How do you grip a surface crowded with arginines, with acidic residues mixed in and hydrophobic side chains scattered between them? Long, charged groups are costly to take out of water, so a binder has to offer polar partners for their tips as well as packing for their stems. That was the problem posed by this site on the bacterial UPF0102 protein E2P02_13450.

Target sequence: MGLFDNFRFHHRFGRQDLGRHGERLAAKELRKRGYKILERRWRCRLGEIDLIAQDGDTLVIVEVKTRSRRDYGAPADAVDARKRRKLIQLAEAYLRARGLRDVIVRFDVVGVVCISGERPEITVLRSAFEA

Starting antibody Fv: VH: QVQLQQSGAELVKPGASVKLSCKASGYTFTDYIMYWVKQRPGQGLEWIGEIYPDNWKTNFNEKFKSKATLTVDKSSSTAYMQLSSLTSEDSAVYYCTRGYPGRYWGQGTLVTVSA VL: DIQMTQSPASLSVSVGETVTITCRASENFTLFLAWYQQKQGKSPQLLVYAARNLADGVPSRFSGSGSGTQYSLKINSLQSEDFGSYYCQHNSDESMTFGGGTKLEIK

The predicted pose of the binder on its target:
Amino acid sequence: MGLFDNFRFHHRFGRQDLGRHGERLAAKELRKRGYKILERRWRCRLGEIDLIAQDGDTLVIVEVKTRSRRDYGAPADAVDARKRRKLIQLAEAYLRARGLRDVIVRFDVVGVVCISGERPEITVLRSAFEA
Amino acid sequence: QVQLQQSGAELVKPGASVKLSCKASGYTFTDYIMYWVKQRPGQGLEWIGEIYPDNWKTNFNEKFKSKATLTVDKSSSTAYMQLSSLTSEDSAVYYCTRGYPGRYWGQGTLVTVSA
Amino acid sequence: DIQMTQSPASLSVSVGETVTITCRASENFTLFLAWYQQKQGKSPQLLVYAARNLADGVPSRFSGSGSGTQYSLKINSLQSEDFGSYYCQHNSDESMTFGGGTKLEIK
């Protein structure tokens, strides 16, 4: 998957397709870092989690933020208090649904910057916030 | 106290269908995924599939994707599995179990497919 | 597709002995690795979850260990009620897989 493929993808698809592409890139990067992807776009009536992964013995709830330009803010700055509370609620629903107990949970943010004509820039912020 | 009560034994003919039930009590039915497991006589455990009552999402072992249909009735807290086009290979005990890990199991339903 | 190899398939042992059952997988699933005991004619019962945690009410002579691709269930000082079948299980990628089982017999 080369830069040229990513460039063509951005030109041919709308915002929803860009978000899905960013999630694919995030999942690929997390696998390179030793994460095992467990769920993609996990849904319940409360909402949706972008990625759920395993990093060693830790369950990781991953928020993917895909942007088309560089900004000053770090990826963690894009997850406000309301979104953090929502992600915590979703994590609890996931733990219940899968029957998980006594599991260490971590919240990571993956920033994906997709600028036309450039390679995607991927930043992983481990433990972006605490529950 | 969590309980999963399964329907009674079934004796059915090849080619027929059967619908098994698993009634849940003692917890919020929509909060947990329900799993279905097959065990042929003298053999090991085999995952069939799962259903999340909250949003009706199902996942299946590919082997069973065309064999089993999973549904729920939220008002009665009951999960159902329909097995279609039965053959002798479908003769087994079928279990429901709540979530991973499977801490709570139904008692099993014996299905015997006989001509 | 994840493959689970459980060994041994059967084991003949005496009360008081220590046994180890192993489960090998093609991928790391420590969070979702469980062990079950099944006595003849009964439903499976959970012994260990997340590879190492004892389920409520399970005697301390049982222990789970391992990480990555190798996992073990150990039974110290085997008791007569421990005979039966044992299964490892993982749940990942919205799927569940059981090991082939280990039948633990007297003698």

All structures and binding effects described here came from a prediction model, with nothing measured at the bench. Binder residues are marked HC (heavy chain) or LC (light chain), and unmarked residues belong to the target. Numbering is sequential along each chain.

At the start, the HC loops covered the target from W42 to R45 and the helix end from R96 to R98, where HC Y35 and HC E50 held R98. The LC reached K36, Q54, D57 and R101.

Trial 1 changed W to D at HC position 56, and predicted affinity was higher. Neither residue made a lasting contact with the target, although HC Y100 picked up packing against R98. An extra negative charge may have suited this basic surface, but the contacts gave no direct explanation. The mutation was carried forward.

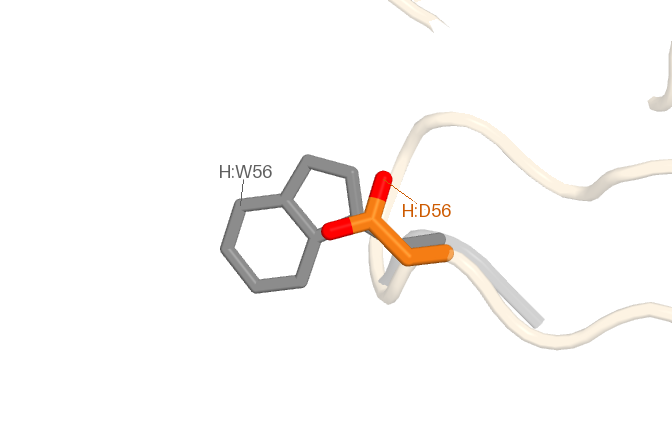
W to D at HC position 56, with the old side chain gray and the new one orange; target residues, blue in other close-ups, were too distant to draw. These views use one predicted model apiece and draw its polar contacts as dashes; the description keeps to bonds found in a majority of the models.

Trial 2 combined I to Y at HC position 33 with N to K at LC position 53, and came out ahead in the prediction. The tyrosine preserved the backbone hydrogen bond with A97 and the packing against A97 and R98, while adding a hydrogen bond to W42 that an isoleucine side chain cannot make. The lysine bonded to the backbone of D102, which the asparagine had only grazed. Elsewhere, LC D93 gained a salt bridge with R40, and HC Y100 loosened its hold on R98. Either mutation could have driven the gain, and both entered the running best.

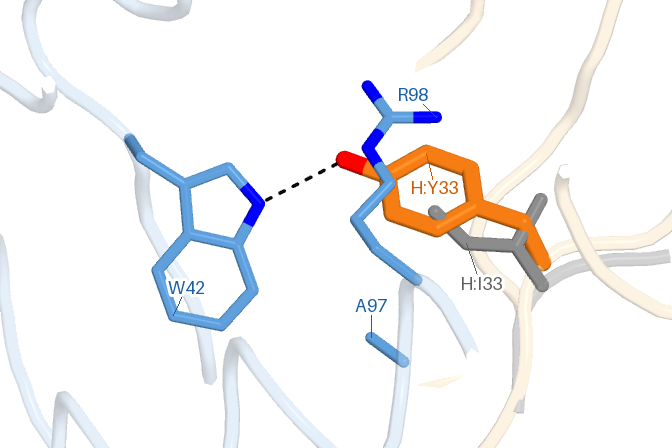
I to Y at HC position 33, beside target W42, A97 and R98.

Trial 3 made Y to W at HC position 35, Y to M at HC position 100 and R to N at LC position 52, and ranked level with the running best. The hydrogen bond from HC Y35 to R98 and the salt bridge from LC R52 to D57 disappeared, while HC position 100 stayed marginal. Those polar contacts therefore looked dispensable, unless the mutations offset one another. None was kept.

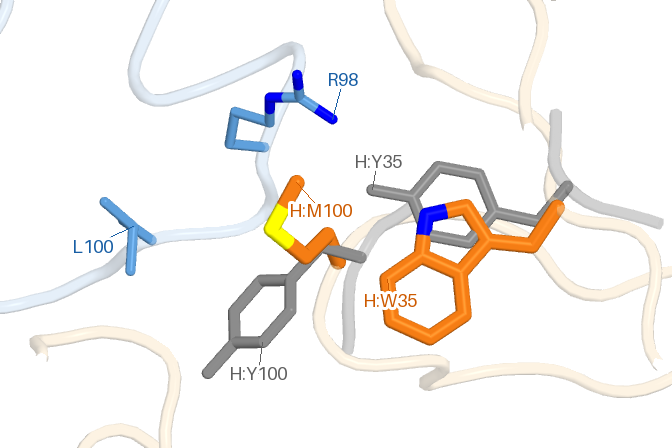
Y to M at HC position 100 and Y to W at HC position 35, with target R98 and L100.

In trial 4, L to H at LC position 31 and D to Y at LC position 56 left predicted affinity far lower. The leucine had nestled among Q54, D57, L59 and V103, and the aspartate had paired with R101. The variant could not be placed reliably, so its contacts were unknown. Added polarity at the first site and lost charge pairing at the second were both plausible causes.

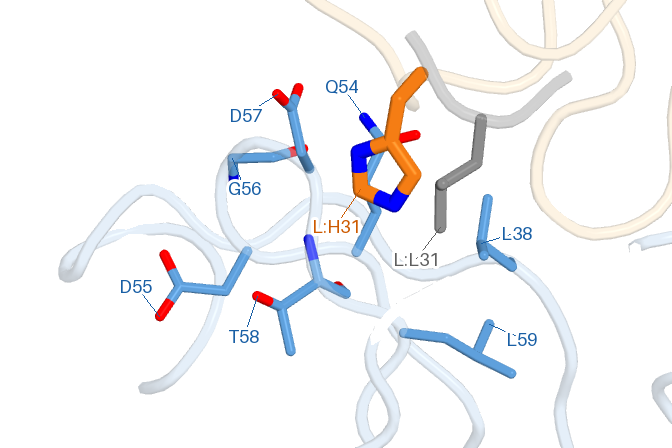
L to H at LC position 31, overlaid on the earlier pose near target Q54, D57 and L59.

Trial 5 changed only L to T at LC position 31, and it too ranked far lower. Threonine hydrogen-bonded to Q54 but gave up the leucine's packing. Nearby, LC N28 lost its bonds to Q54, and LC E27 lost its salt bridge with K36. The likely lesson was that a short, polar side chain could not fill this spot or steady the surrounding loop.

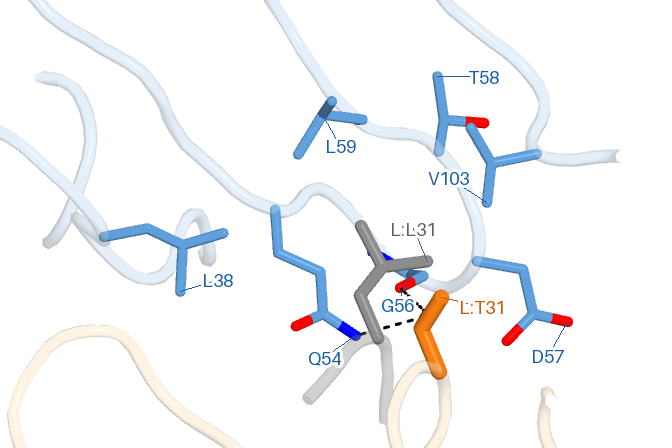
L to T at LC position 31, among target Q54, D57, L59 and V103.

Trial 6, N to L at LC position 91, left predicted affinity essentially unchanged. Leucine rested against R98, which asparagine had hardly reached, but HC R103 stopped packing against R101. The two effects may have cancelled, and the running best stayed as it was.

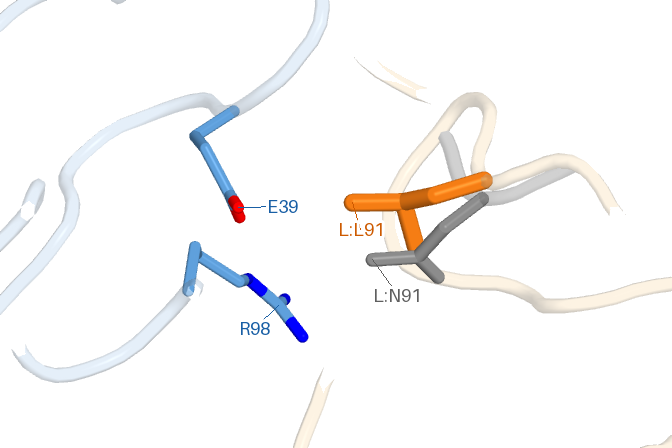
N to L at LC position 91, with target E39 and R98.

Trial 7 brought together Y to R at HC position 32, D to E at HC position 54 and D to Y at LC position 93, and fell far behind in the prediction. No trustworthy pose emerged. Previously, HC Y32 had leaned on R96, while HC D54 and LC D93 had formed salt bridges with R45 and R40, respectively. Putting arginine beside arginine, lengthening a fitted acid or removing a charge could each have hurt.

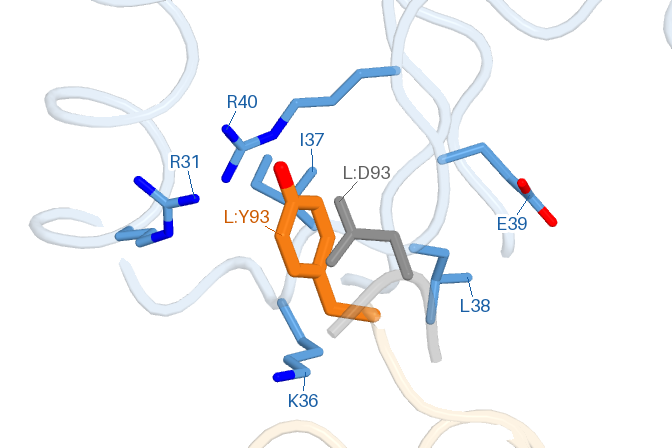
D to Y at LC position 93, overlaid on the earlier pose near target K36, E39 and R40.

Trial 8 made Y to K at HC position 32, D to T at HC position 54 and N to D at HC position 55, and predicted affinity was much lower. Lysine still lay against R96 and even bonded to its backbone, but HC D31 lost its salt bridge there. Threonine touched C44 while surrendering all of the aspartate's contacts with R45, and HC D55 lacked the asparagine's bond to the R43 backbone. A weakened grip on this stretch probably contributed, though no mutation was isolated.

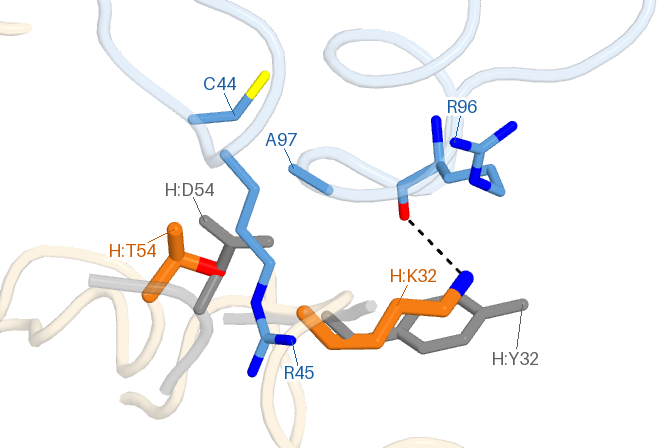
D to T at HC position 54 and Y to K at HC position 32, with target C44, R45, R96 and A97.

With T to Y at HC position 30, Y to Q at HC position 32 and Y to E at HC position 52, trial 9 ranked far lower. Its placement was too uncertain to read. HC T30 had been peripheral, whereas HC Y32 had covered R96 and HC Y52 had lain across W42, C44 and A97. Glutamate seemed a poor substitute for a ring on that largely nonpolar patch.

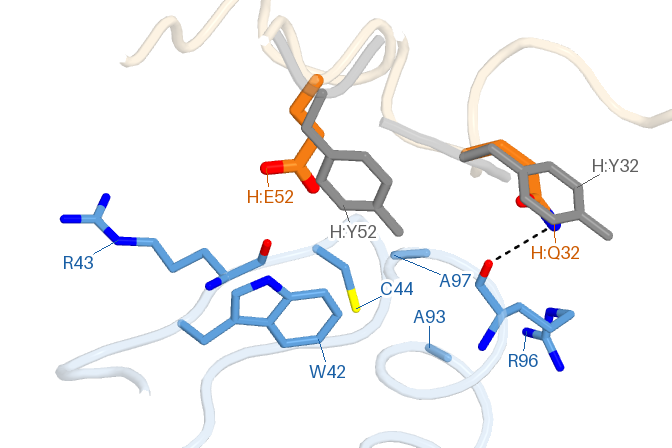
Y to E at HC position 52 and Y to Q at HC position 32, with target W42, C44, R96 and A97.

Trial 10 paired Y to E at HC position 32 with R to L at HC position 103, and came out far behind in the prediction. Again there was no dependable pose. An acid beside R96 might sound attractive, but it replaced a ring that had packed there. HC R103, despite its like charge, had rested against R101 and bonded to the G99 backbone. Matching charges alone was apparently a poor guide.

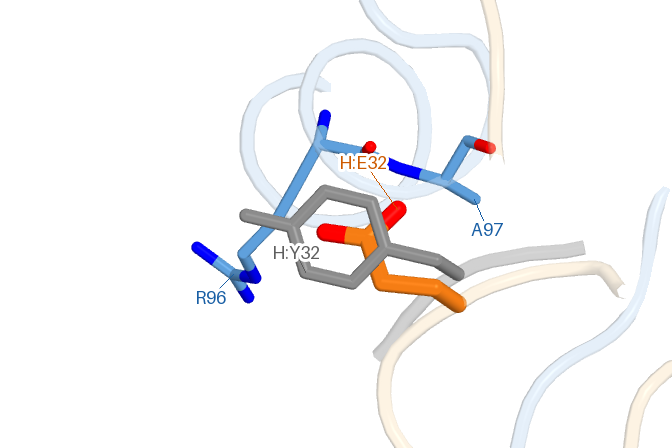
Y to E at HC position 32, overlaid on the earlier pose beside target R96 and A97.

Trial 11 changed Y to W at HC position 33 and F to T at LC position 32, and predicted affinity was sharply lower. Tryptophan still packed against A97 and R98 but lost the hydrogen bonds to W42 and A97. The phenylalanine had spanned L38, Y94, R98 and L100, whereas threonine reached only L38. Either the missing bonds or the smaller hydrophobic footprint could have explained the drop.

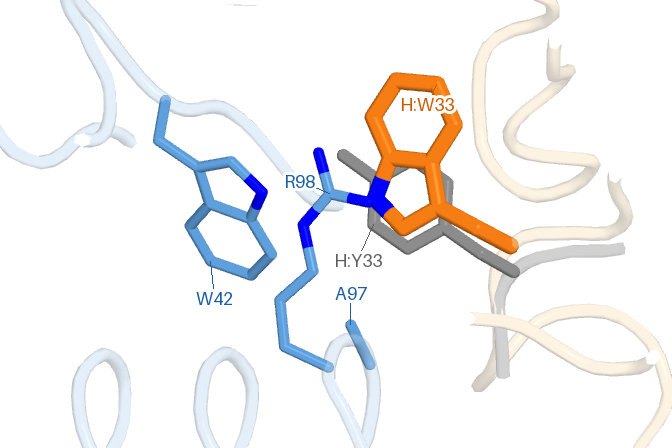
Y to W at HC position 33, with target W42, A97 and R98.

Trial 12, N to L at LC position 28 plus F to E at LC position 32, also ranked far lower. The prediction did not settle on a binding mode. Leucine could not have reproduced the asparagine's side-chain bond to Q54, and glutamate would have put a charge beside L38 and L100, presumably at a cost in desolvation.

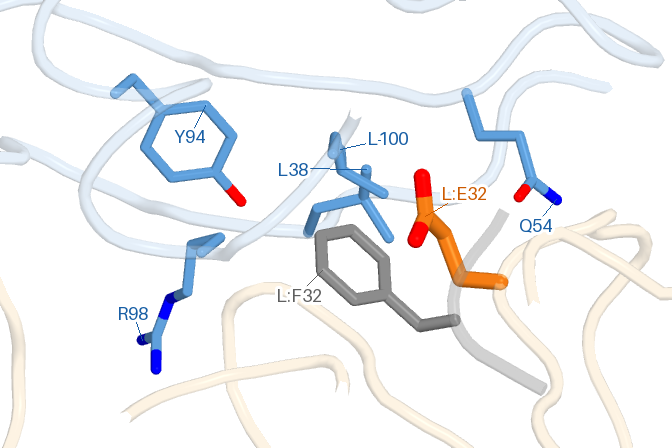
F to E at LC position 32, overlaid on the earlier pose among target L38, Y94, R98 and L100.

In trial 13, D to K at HC position 31 was enough on its own to leave predicted affinity far lower. The aspartate had formed a salt bridge with R96 and a backbone hydrogen bond with A97. The variant had no reliable pose, but repulsion between lysine and the nearby R96 and R45 was the natural inference.

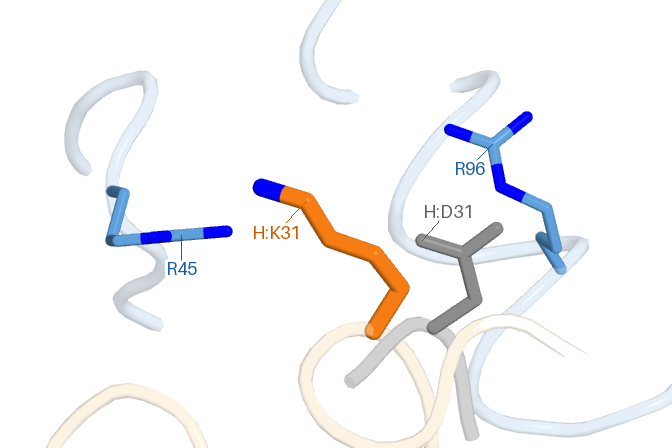
D to K at HC position 31, overlaid on the earlier pose near target R45 and R96.

Trial 14 made D to W at HC position 31 and F to D at LC position 32, and landed far behind in the prediction. The new contacts could not be established. A bulky neutral ring had replaced the charge partner of R96, and a small acid had replaced the ring beside L38 and L100, so either mutation might have been responsible.

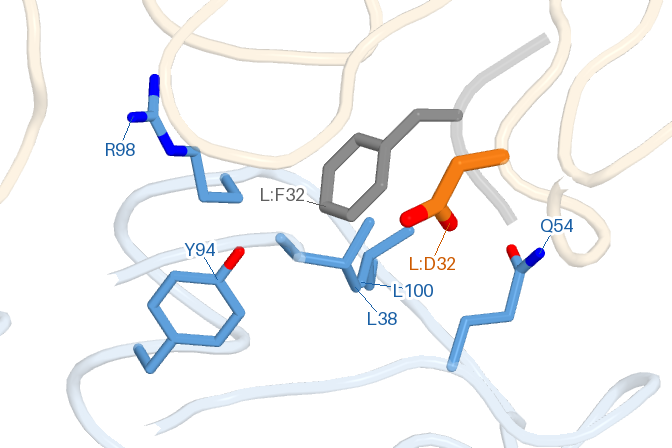
F to D at LC position 32, overlaid on the earlier pose among target L38, Y94, R98 and L100.

Trial 15 combined Y to N at HC position 100, S to L at LC position 92 and E to Q at LC position 94, and ranked higher than the running best from trial 2. The old residues had made little or no contact. Now HC N100 formed a backbone-to-backbone hydrogen bond with R98, LC L92 lay against K36, and LC Q94 packed against E39 and R98 while bonding to target Y94 and R98. A neutral amide could plausibly approach E39 where an acid was repelled, although the credit could not be divided. The gain came despite HC D31 losing its salt bridge with R96 and HC R103 its bond to G99. All three mutations were carried forward.

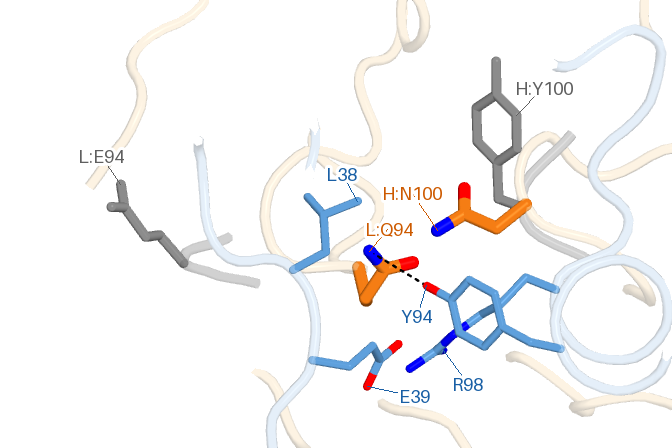
E to Q at LC position 94 and Y to N at HC position 100, with the old binder overlaid on the new pose near target L38, E39, Y94 and R98.

Trial 16, L to F at LC position 31, roughly tied with the new running best in the prediction. Packing shifted from Q54 and D57 to D57 and V103, and LC F32 lost touch with L38. Set beside the earlier threonine, this suggested that hydrophobic bulk mattered more here than exact shape. The leucine stayed.

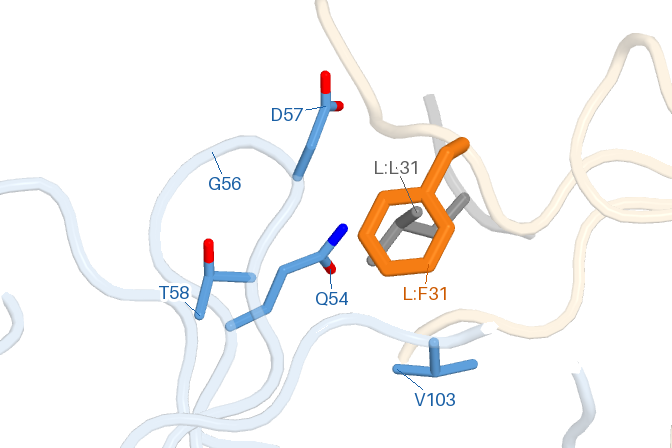
L to F at LC position 31, with target Q54, D57 and V103.

Trial 17 changed Y to F at HC position 52 and L to F at LC position 92, and predicted affinity held about steady. HC F52 covered W42, C44 and A97 just as tyrosine had, implying that the hydroxyl added little. LC F92 maintained the packing against K36, while HC D31 lost its backbone bond with A97. Neither mutation was adopted.

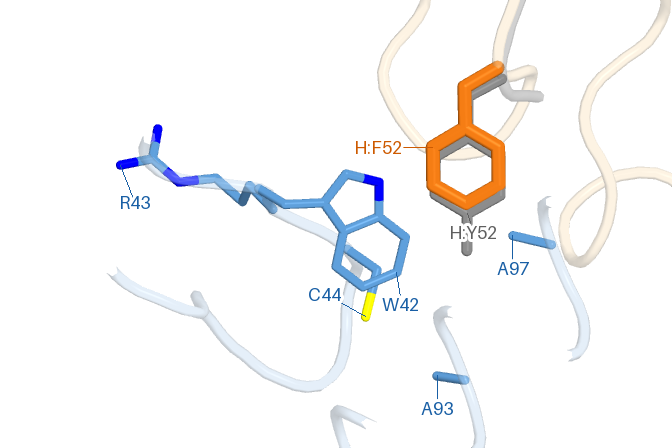
Y to F at HC position 52, with target W42, C44 and A97.

The best design overall was the one from trial 15, which ranked far higher than the start. It carried Y33, D56 and N100 in the HC, and K53, L92 and Q94 in the LC.

Final sequence: VH: QVQLQQSGAELVKPGASVKLSCKASGYTFTDYYMYWVKQRPGQGLEWIGEIYPDNDKTNFNEKFKSKATLTVDKSSSTAYMQLSSLTSEDSAVYYCTRGNPGRYWGQGTLVTVSA VL: DIQMTQSPASLSVSVGETVTITCRASENFTLFLAWYQQKQGKSPQLLVYAARKLADGVPSRFSGSGSGTQYSLKINSLQSEDFGSYYCQHNLDQSMTFGGGTKLEIK

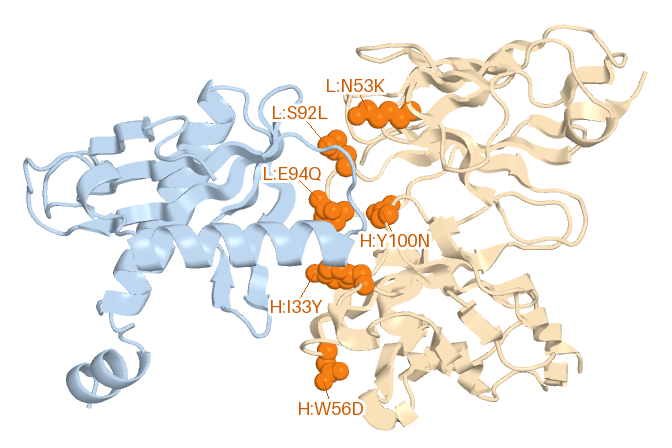
The whole final complex, with the target pale blue, the binder pale orange and the side chains that differed from the start as orange spheres.

Taken together, the predictions favored aromatic packing edged with polar partners. In the HC, that meant tyrosine at position 32 against R96, tyrosine at 33 linking W42 to the helix end, and a ring at 52 over W42 and C44, with HC D54 and HC N55 bonding to the adjacent backbone. R98 was the hub, held by HC E50, the backbone of HC N100, a neutral amide at LC position 94 and the apparently replaceable HC Y35. In the LC, the predictions preferred large hydrophobic residues at 31 and 32 and accepted leucine or phenylalanine at 92, while LC K53 and LC D56 met D102 and R101.

The clearest things to avoid, each shown by a single mutation, were a positive charge at HC position 31 and a small polar residue at LC position 31. On the less direct evidence of combined mutations, the predictions also disfavored replacing HC D54, or trading the rings at HC 32, HC 52 and LC 32 for polar or charged side chains, even where an arginine lay within reach.